Side-chain swaps in a minibinder against CutA

The surface covered by the binder lay mainly along one helix of the target, together with part of a second helix and the adjoining loops, and it mixed nonpolar side chains with polar and charged ones. The target was the divalent-cation tolerance protein CutA from Opitutae, and the binder was a helical miniprotein of 63 residues. Nothing was assayed: every structure and every effect on binding was a computed prediction.

Target sequence: MANSNPSETREDVTLFVCWTTFDSPEKARIFGQELVNRGIAACVQLDSPIESIYQWKDECCISQEYRLWLKVLGSNLPEARKCLNKLHPYTTPQWIECRAEEVEEKYLKWAKDASNFHGFQNQEPE

Starting binder sequence: GISGMSPEEVRRRIEEHIERAEFEAALAVEQEAVRANYDEADEFFRLVVEALDRYERSRRSRR

Predicted starting complex, target first:
């Protein structure tokens, strides 16, 4: 079934679960607050500390990190990616986007209402 | 209470509180700027992160 609005895709109006990590819970908190305050993320959740295990410069490293989960409308993903690249303190931050297969209807409506990024792009004329 | 602290420990306690207050004040101003839709919000956020870094380093150096 094709879409009923050619300028809008299913991904544009559905919710993505994204996540990234930080070395400080306060940095994760203020980054999350920033994306919510800009209307880019509908909601963010900060995890308890995790251990990240990975290869870096030929060594197996174990680091304590703090994971931030973000609920982002598909139409806001381009701006979320820009904020990640410009504002995340890591040189190479983790960023993964998973499209929600199904979202409960009332929650999706709430998330759409909470996401008001258009405020940065809506400038009033003089 | 500061009872039993050396003057050096008291000085470090005062400096830590100053740095925390600077971070919190900077964050509040940055959040107002976001609500007012300033184009410079990215620059302001990075300043807040720098203030947070200073505070976090100060806390760790107390050990």
């Amino acid at each position: 079934m094709a879409n009923s609005n050619p300028s809008e895709t299913r991904e544009d109006v559905t919710l993505f679960v994204c996540w990234t990590t930080f070395d400080s819970p306060e940095k994760a908190r203020i980054f999350g607050q920033e994306l919510v305050n800009r209307g880019i993320a509908a909601c963010v959740q900060l995890d308890s500390p995790i251990e990240s295990i990975y290869q870096w410069k030929d060594e197996c490293c174990i680091s304590q990190e703090y994971r931030l989960w973000l609920k982002v409308l598909g139409s806001n993903l381009p701006e979320a990616r820009k904020c990640l690249n410009k504002l995340h303190p890591y040189t190479t931050p983790q960023w993964i986007e998973c499209r929600a297969e199904e979202v409960e209807e009332k929650y999706l409506k709430w998330a759409k209402d909470a996401s008001n990024f258009h405020g940065f792009q809506n400038q009033e004329p003089e | 209470g500061i009872s039993g602290m050396s003057p050096e420990e008291v000085r470090r306690r005062i400096e830590e509180h100053i740095e925390r207050a600077e971070f919190e004040a900077a964050l509040a101003v940055e959040q107002e700027a976001v609500r007012a839709n300033y184009d410079e919000a990215d620059e302001f956020f990075r300043l807040v992160v720098e203030a947070l870094d200073r505070y976090e380093r100060s806390r760790r150096s107390r050990r």

Each design was made from the baseline, meaning the best binder up to that point, and compared with it. The starting binder was the first baseline.

1. Swapping binder Glu24 to Gln in the baseline seemed, by prediction, highly unfavorable to binding. Glu24, on helix 2, had no lasting contact with the target, and the variant could not be placed on CutA with confidence. The swap removed a negative charge, but the contacts did not explain so large a loss. It was discarded.

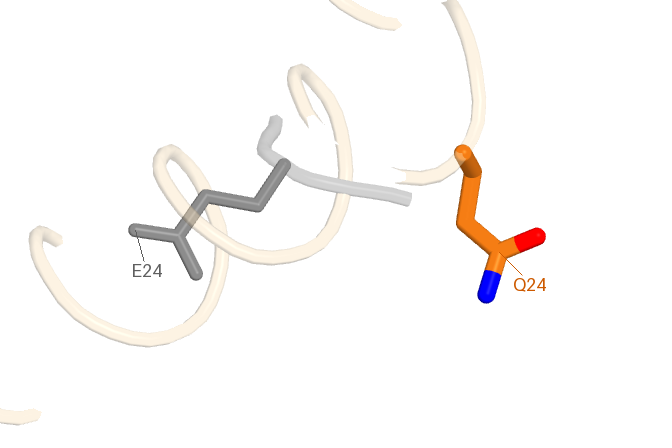
Binder Glu24 to Gln, overlaid on the earlier pose, with the old side chain gray and the new one orange; target residues, blue in other close-ups, are too distant to appear. In every panel, a dashed line is a polar contact in that particular model; the text counts only contacts that most of the models share.

2. Gln31 to Met, also on binder helix 2, appeared to impair predicted binding severely. The glutamine had only grazed target Gln33 and Asn37, and no reliable complex emerged with methionine. Such light contacts offered little explanation, and the baseline stood.

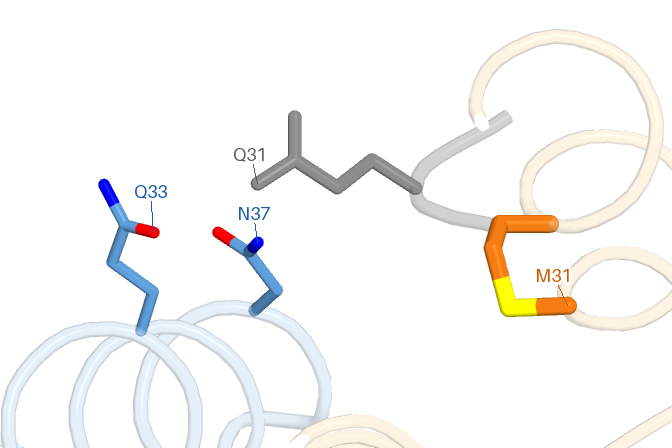
Binder Gln31 to Met, overlaid on the earlier pose, beside target Gln33 and Asn37.

3. With binder Asp42 swapped to Glu, predicted binding worsened sharply. From helix 3, the aspartate had formed salt bridges with target Arg38 and Lys86 and rested against Leu87. Glutamate kept the charge, yet its binding geometry was uncertain, which suggested that one extra methylene group was too much for this site. Asp42 stayed.

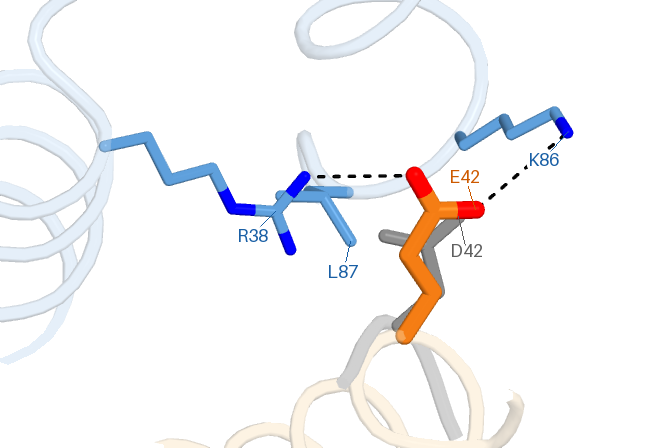
Binder Asp42 to Glu, with target Arg38, Lys86 and Leu87.

4. Next to the baseline, a binder carrying Glu30 to Arg, Asp39 to Ala and Glu56 to Lys was predicted to bind far worse. Glu30 on helix 2 had sat near the like charge of target Glu34, loop residue Asp39 had no regular partner, and Glu56 on helix 3 had hydrogen-bonded to target Ser24. Arginine might have relieved a repulsion, but the set gave no dependable complex and was dropped, with no single swap identifiable as the cause.

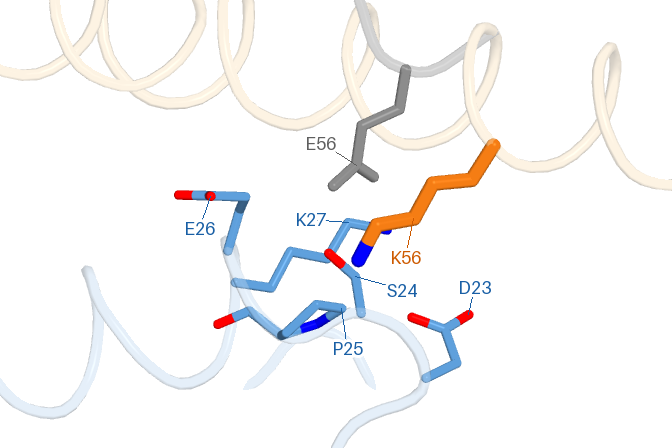
Binder Glu56 to Lys, overlaid on the earlier pose, with target Asp23 through Lys27.

5. Once Asp53 was swapped to Glu, the binder was expected to bind about as before. This helix 3 position kept its salt bridge to target Lys27, and the longer side chain also packed against that lysine. Elsewhere, binder Arg59 gained a salt bridge to target Glu26. The added contacts brought no clear advantage, so Asp53 was retained.

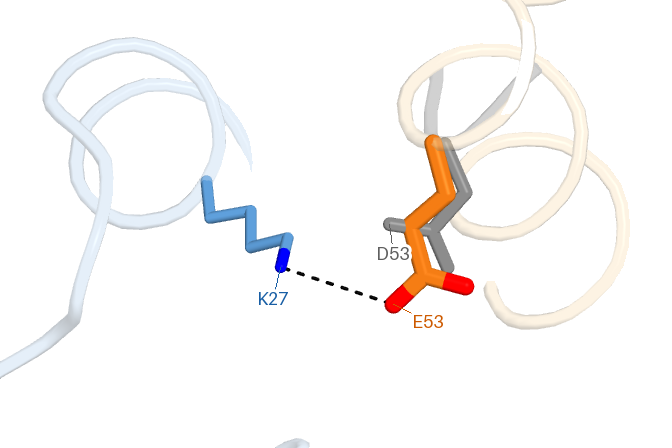
Binder Asp53 to Glu, beside target Lys27.

6. Judged against the baseline, the binder with Leu52 to Arg had a much looser predicted hold. The leucine, on helix 3, had lain against target Glu26 and Lys27, whereas the arginine variant found no convincing placement. Charged residues have nonpolar stems, and leucine probably suited these better than a bulky charged group did. The swap was rejected.

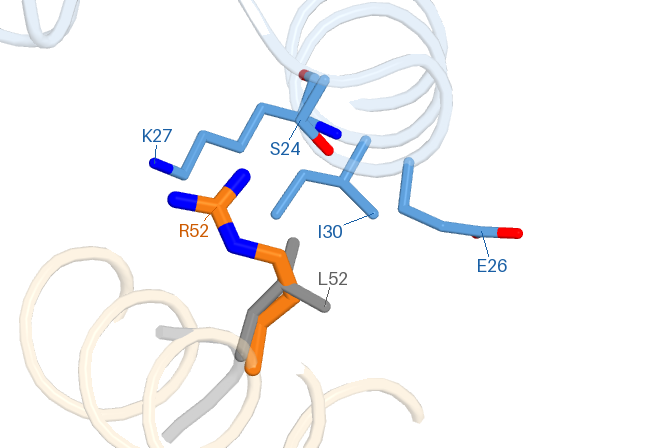
Binder Leu52 to Arg, overlaid on the earlier pose, with target Ser24, Glu26, Lys27 and Ile30.

7. Placed in the baseline, Arg46 to Tyr seemed strongly unfavorable to modelled binding. Binder Arg46, on helix 3, had hydrogen-bonded to the backbone of target Lys86. A rigid aromatic ring may have been unable to copy that flexible reach, although the variant's complex was too uncertain to show this. Arg46 was kept.

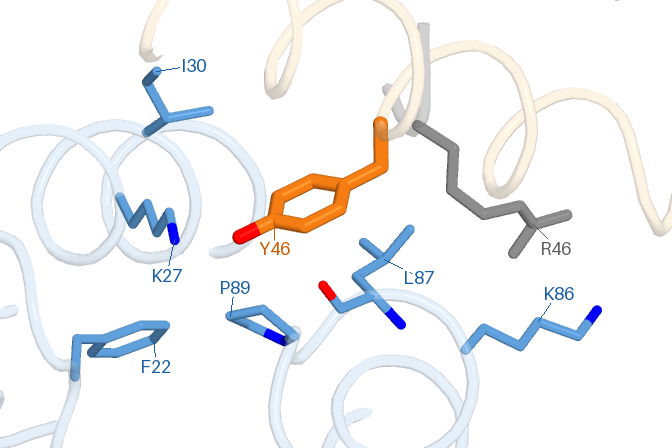
Binder Arg46 to Tyr, with target Phe22, Lys27, Ile30, Lys86, Leu87 and Pro89.

8. Binder Asp53 to Ser appeared to have essentially no effect on predicted binding. The salt bridge to target Lys27 gave way to a glancing contact. Together with design 5, this implied that the ion pair contributed little, as is common where water competes for charged groups. The baseline was unchanged.

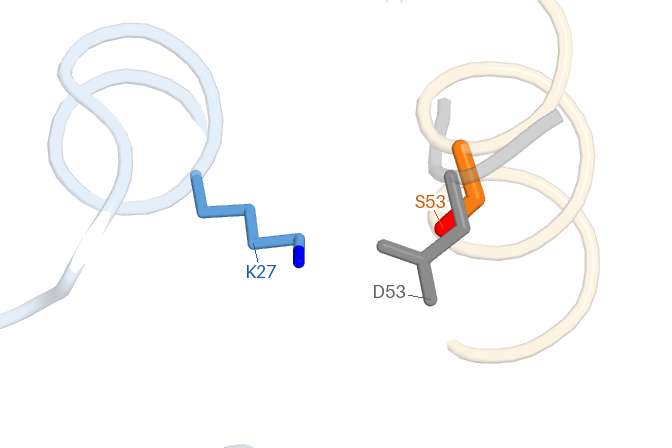
Binder Asp53 to Ser, beside target Lys27.

9. Computed binding with binder Glu30 swapped to Tyr worsened greatly. The swap removed a negative charge close to target Glu34, yet left no trustworthy bound arrangement. Perhaps the ring was too bulky, or the glutamate served the binder's own structure; the contacts did not settle the matter. Glu30 remained.

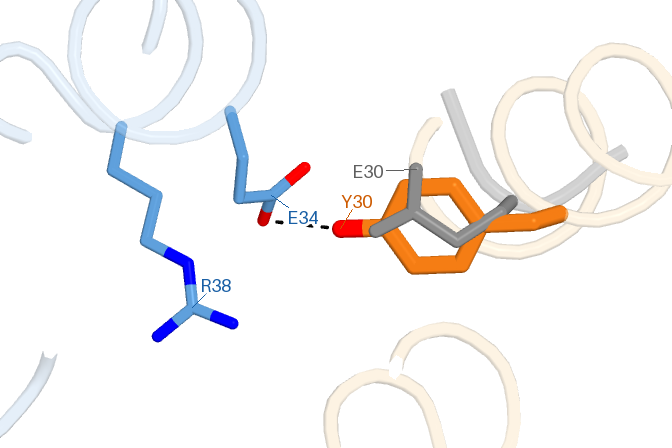
Binder Glu30 to Tyr, with target Glu34 and Arg38.

10. Compared with the baseline, the binder combining Leu27 to Met, Asn37 to Leu and Arg46 to Leu was predicted to bind much worse. Leu27 on helix 2 had packed against target Ile30, while the binder's Asn37, in a loop, had no stable contact. The variant could not be positioned reliably and was set aside. Losing the hydrogen bond from Arg46 to target Lys86 was a plausible cause, as in design 7, but was not isolated here.

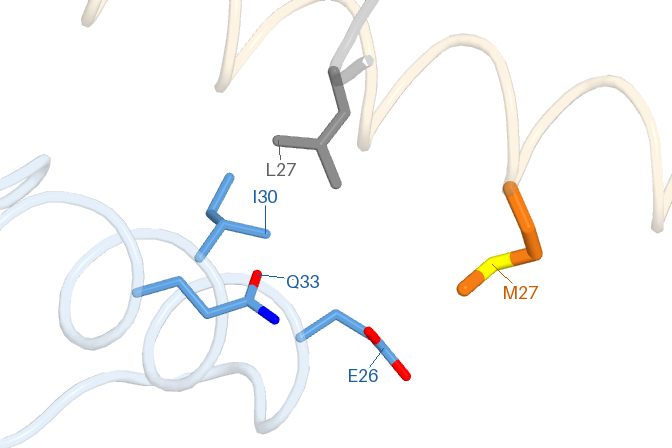
Binder Leu27 to Met, overlaid on the earlier pose, with target Glu26, Ile30 and Gln33.

11. Once Glu30 to Gln, Ala41 to Leu and Leu52 to Glu were introduced, the binder was expected to bind far more loosely. No credible complex emerged. Ala41 on helix 3 had just brushed target Glu34 and Arg38, so leucine may have crowded them, and Glu52 would have put an acid beside target Glu26. Neither effect could be separated from neutralizing binder Glu30, and none of the swaps was kept.

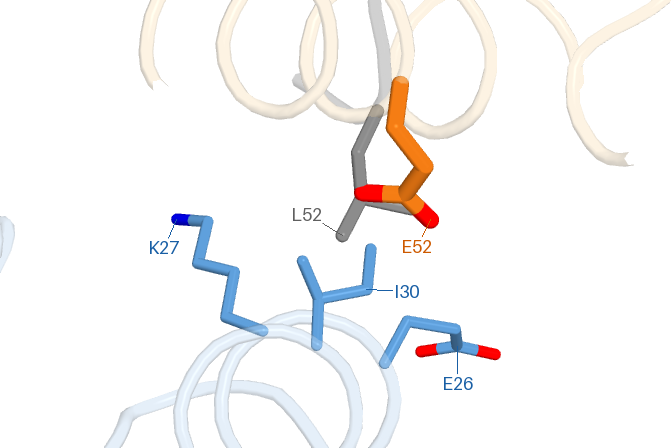
Binder Leu52 to Glu, with target Glu26, Lys27 and Ile30.

12. Set against the baseline, the binder with Asn37 to Gly had a far firmer predicted hold. Neither residue at this loop position touched the target consistently, but contacts shifted along helix 2. Binder Glu24 gained a salt bridge to target Arg29, binder Leu27 packed against target Gln33, and binder Gln31 made a backbone hydrogen bond to target Asn37, which lost its contact with binder Val34. Glycine permits backbone angles that other residues disfavor, so it may have let the helix settle more snugly. This design became the baseline.

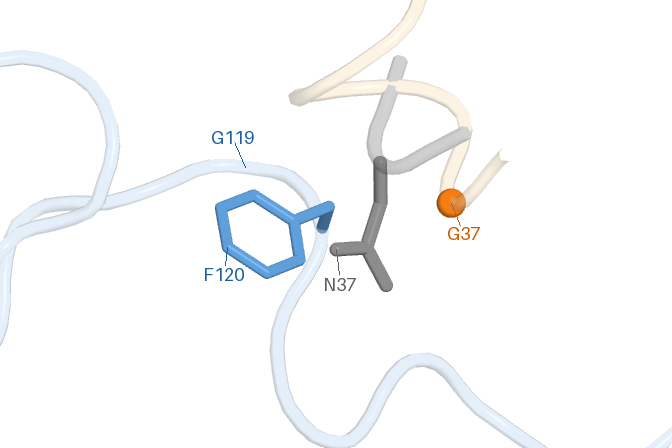
Binder Asn37 to Gly, with target Gly119 and Phe120.

13. Together, binder Glu24 to Ile, Gln31 to Ile and Arg46 to Leu seemed very unfavorable to predicted binding. The original residues had engaged target Arg29, Asn37 and the backbone of Lys86, respectively, and the variant had no well-defined position. Nonpolar side chains could supply neither the salt bridge nor the arginine's hydrogen bond. Every replacement of Arg46 had now accompanied a large loss, though the other swaps may have contributed here. All were discarded.

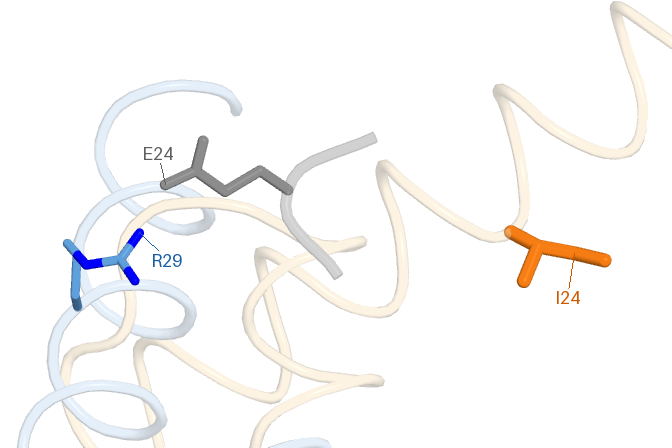
Binder Glu24 to Ile, overlaid on the earlier pose, beside target Arg29.

14. Arg60 to Thr, near the end of binder helix 3, appeared to leave computed binding about the same. Arginine had only skimmed target Asp23, and threonine made no persistent contact. The salt bridge from binder Glu24 to target Arg29 also vanished without evident cost, suggesting that it was not the main source of the gain in design 12. The swap was not carried forward.

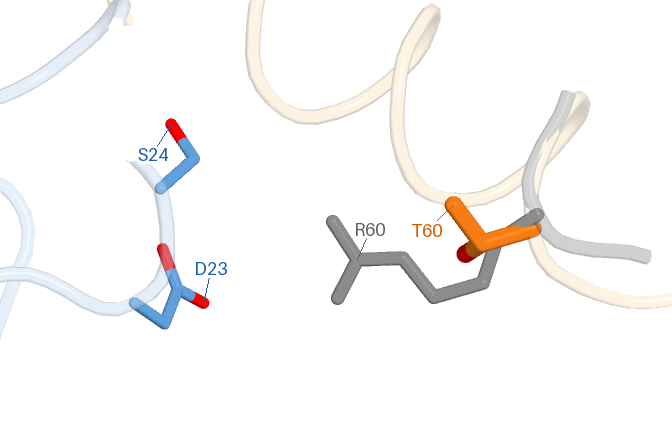
Binder Arg60 to Thr, with target Asp23 and Ser24.

15. With binder Val49 swapped to Met, predicted binding improved. Valine, on helix 3, had packed against target Ile30 and Pro89; methionine preserved that packing and also reached target Lys27. Its longer, unbranched side chain probably filled this largely nonpolar space more completely. Met49 joined Gly37 in the baseline.

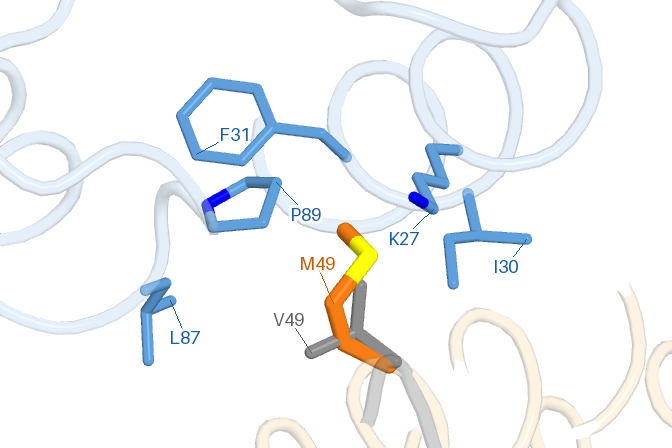
Binder Val49 to Met, with target Lys27, Ile30, Phe31, Leu87 and Pro89.

16. Next to that baseline, the binder with Phe45 to Asn was predicted to bind worse. The ring, on helix 3, had nestled among target Ile30, Phe31, Glu34 and Leu87. Asparagine still touched Glu34 and Leu87 and hydrogen-bonded to the former, but lost Ile30 and Phe31. Binder Met49 now met target Phe31, and binder Gln31 traded a hydrogen bond to the backbone of target Gln33 for bonds to Glu34 and Asn37. These gains apparently could not repay the lost nonpolar burial, and Phe45 stayed.

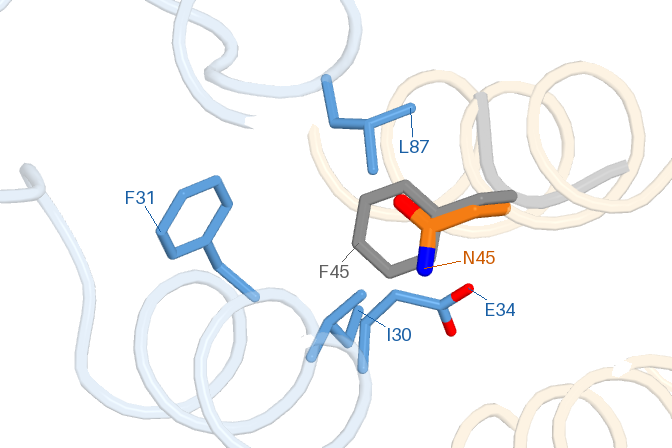
Binder Phe45 to Asn, with target Ile30, Phe31, Glu34 and Leu87.

17. Once Ala36 to Glu, Asp53 to Ser and Glu56 to Tyr were in place, the binder was expected to bind much more loosely. Position 36, on helix 2, had no steady contact before or after. Ser53 replaced a salt bridge to target Lys27 with a hydrogen bond. Glu56, though near the target's acidic Asp23 and Glu26, had bonded to Ser24 and also paired with Lys27; tyrosine instead lay against Ser24 and Glu26 and hydrogen-bonded to the latter. Ser53 alone had been harmless in an earlier baseline, so removing both acids beside Lys27 may have mattered, although Glu36 or Tyr56 alone could have been responsible. The set was rejected.

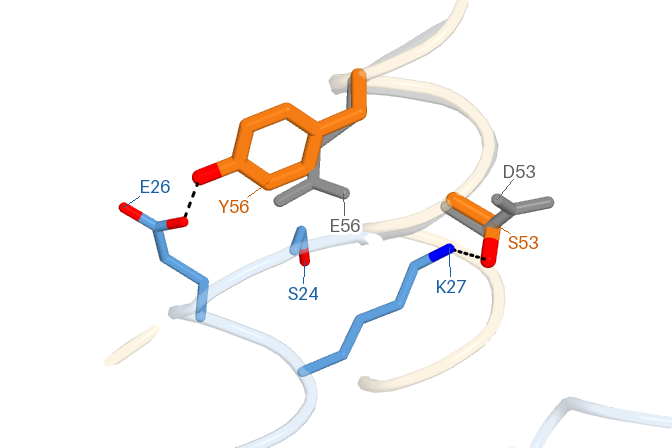
Binder Glu56 to Tyr and Asp53 to Ser, with target Ser24, Glu26 and Lys27.

18. Judged against the baseline, the binder with Arg13 to Glu, Glu24 to Gln and Gln31 to Met had a firmer predicted hold. Position 13, on helix 1, made no regular target contact in either form. Glu24 had no steady partner in this baseline, whereas Gln24 hydrogen-bonded to target Gln33. Met31 kept the packing and backbone hydrogen bond with target Asn37, and packed against Gln33 instead of bonding to its backbone. Gln24 and Met31 had each fared badly alone in the starting binder, so their effects probably depended on each other, on Glu13, or on the swaps already adopted. All three were carried forward.

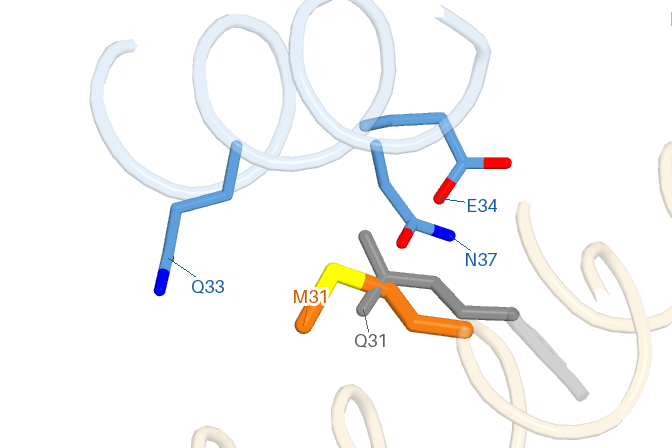
Binder Gln31 to Met, with target Gln33, Glu34 and Asn37.

19. In the new baseline, binder Phe45 to Asp seemed highly unfavorable to modelled binding. The ring's packing against target Ile30, Phe31, Glu34 and Leu87 gave way to a complex too uncertain to interpret. The loss exceeded that with the similarly sized asparagine, plausibly because aspartate also brought a negative charge into a nonpolar patch beside Glu34. Phe45 was retained.

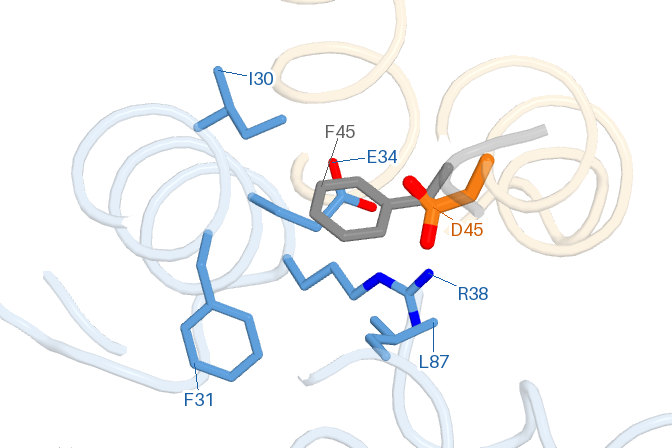
Binder Phe45 to Asp, overlaid on the earlier pose, with target Ile30, Phe31, Glu34, Arg38 and Leu87.

The best binder overall was design 18, which differed from the start by Arg13 to Glu, Glu24 to Gln, Gln31 to Met, Asn37 to Gly and Val49 to Met. Its interface was modelled with confidence, and it was predicted to bind far better than the starting binder.

Final binder sequence: GISGMSPEEVRREIEEHIERAEFQAALAVEMEAVRAGYDEADEFFRLVMEALDRYERSRRSRR

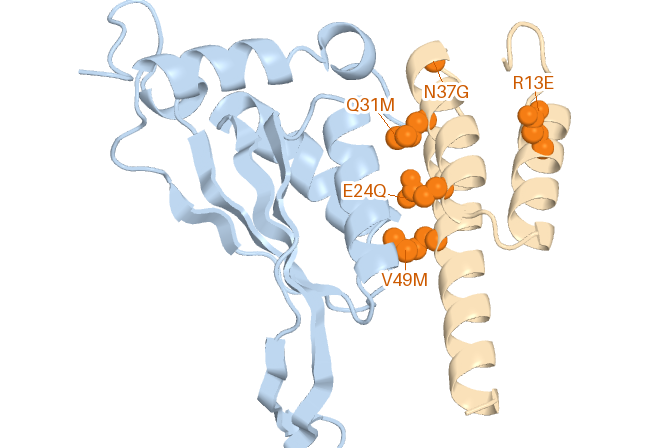
The whole final complex, with the target pale blue, the binder pale orange and the side chains that differ from the start as orange spheres.

Against this face of CutA, the predictions favored a nonpolar center on binder helix 3: an aromatic ring at position 45 over target Ile30, Phe31 and Leu87, a long flexible methionine at 49 against target Lys27, Ile30 and Pro89, and leucine at 52 along target Glu26 and Lys27. Around it they favored the short acid Asp42, paired with target Arg38 and Lys86, and Arg46, reaching the backbone of Lys86. Binder Glu56 stayed beside target Ser24 and Lys27, though it was never changed alone, while binder positions 53 and 60 tolerated the single swaps tried.

On helix 2, the predictions favored Leu27 against target Ile30 and Gln33, with glycine at position 37 in the following loop. Binder Gln24 and Met31, facing target Gln33 and Asn37, were favored only together and alongside the other retained swaps. The changes to avoid were small polar or acidic residues at binder position 45, a charge at 52, a longer acid at 42 and replacement of Arg46. Replacing binder Glu30 was also disfavored in every design that included it, despite the like charge on the target nearby.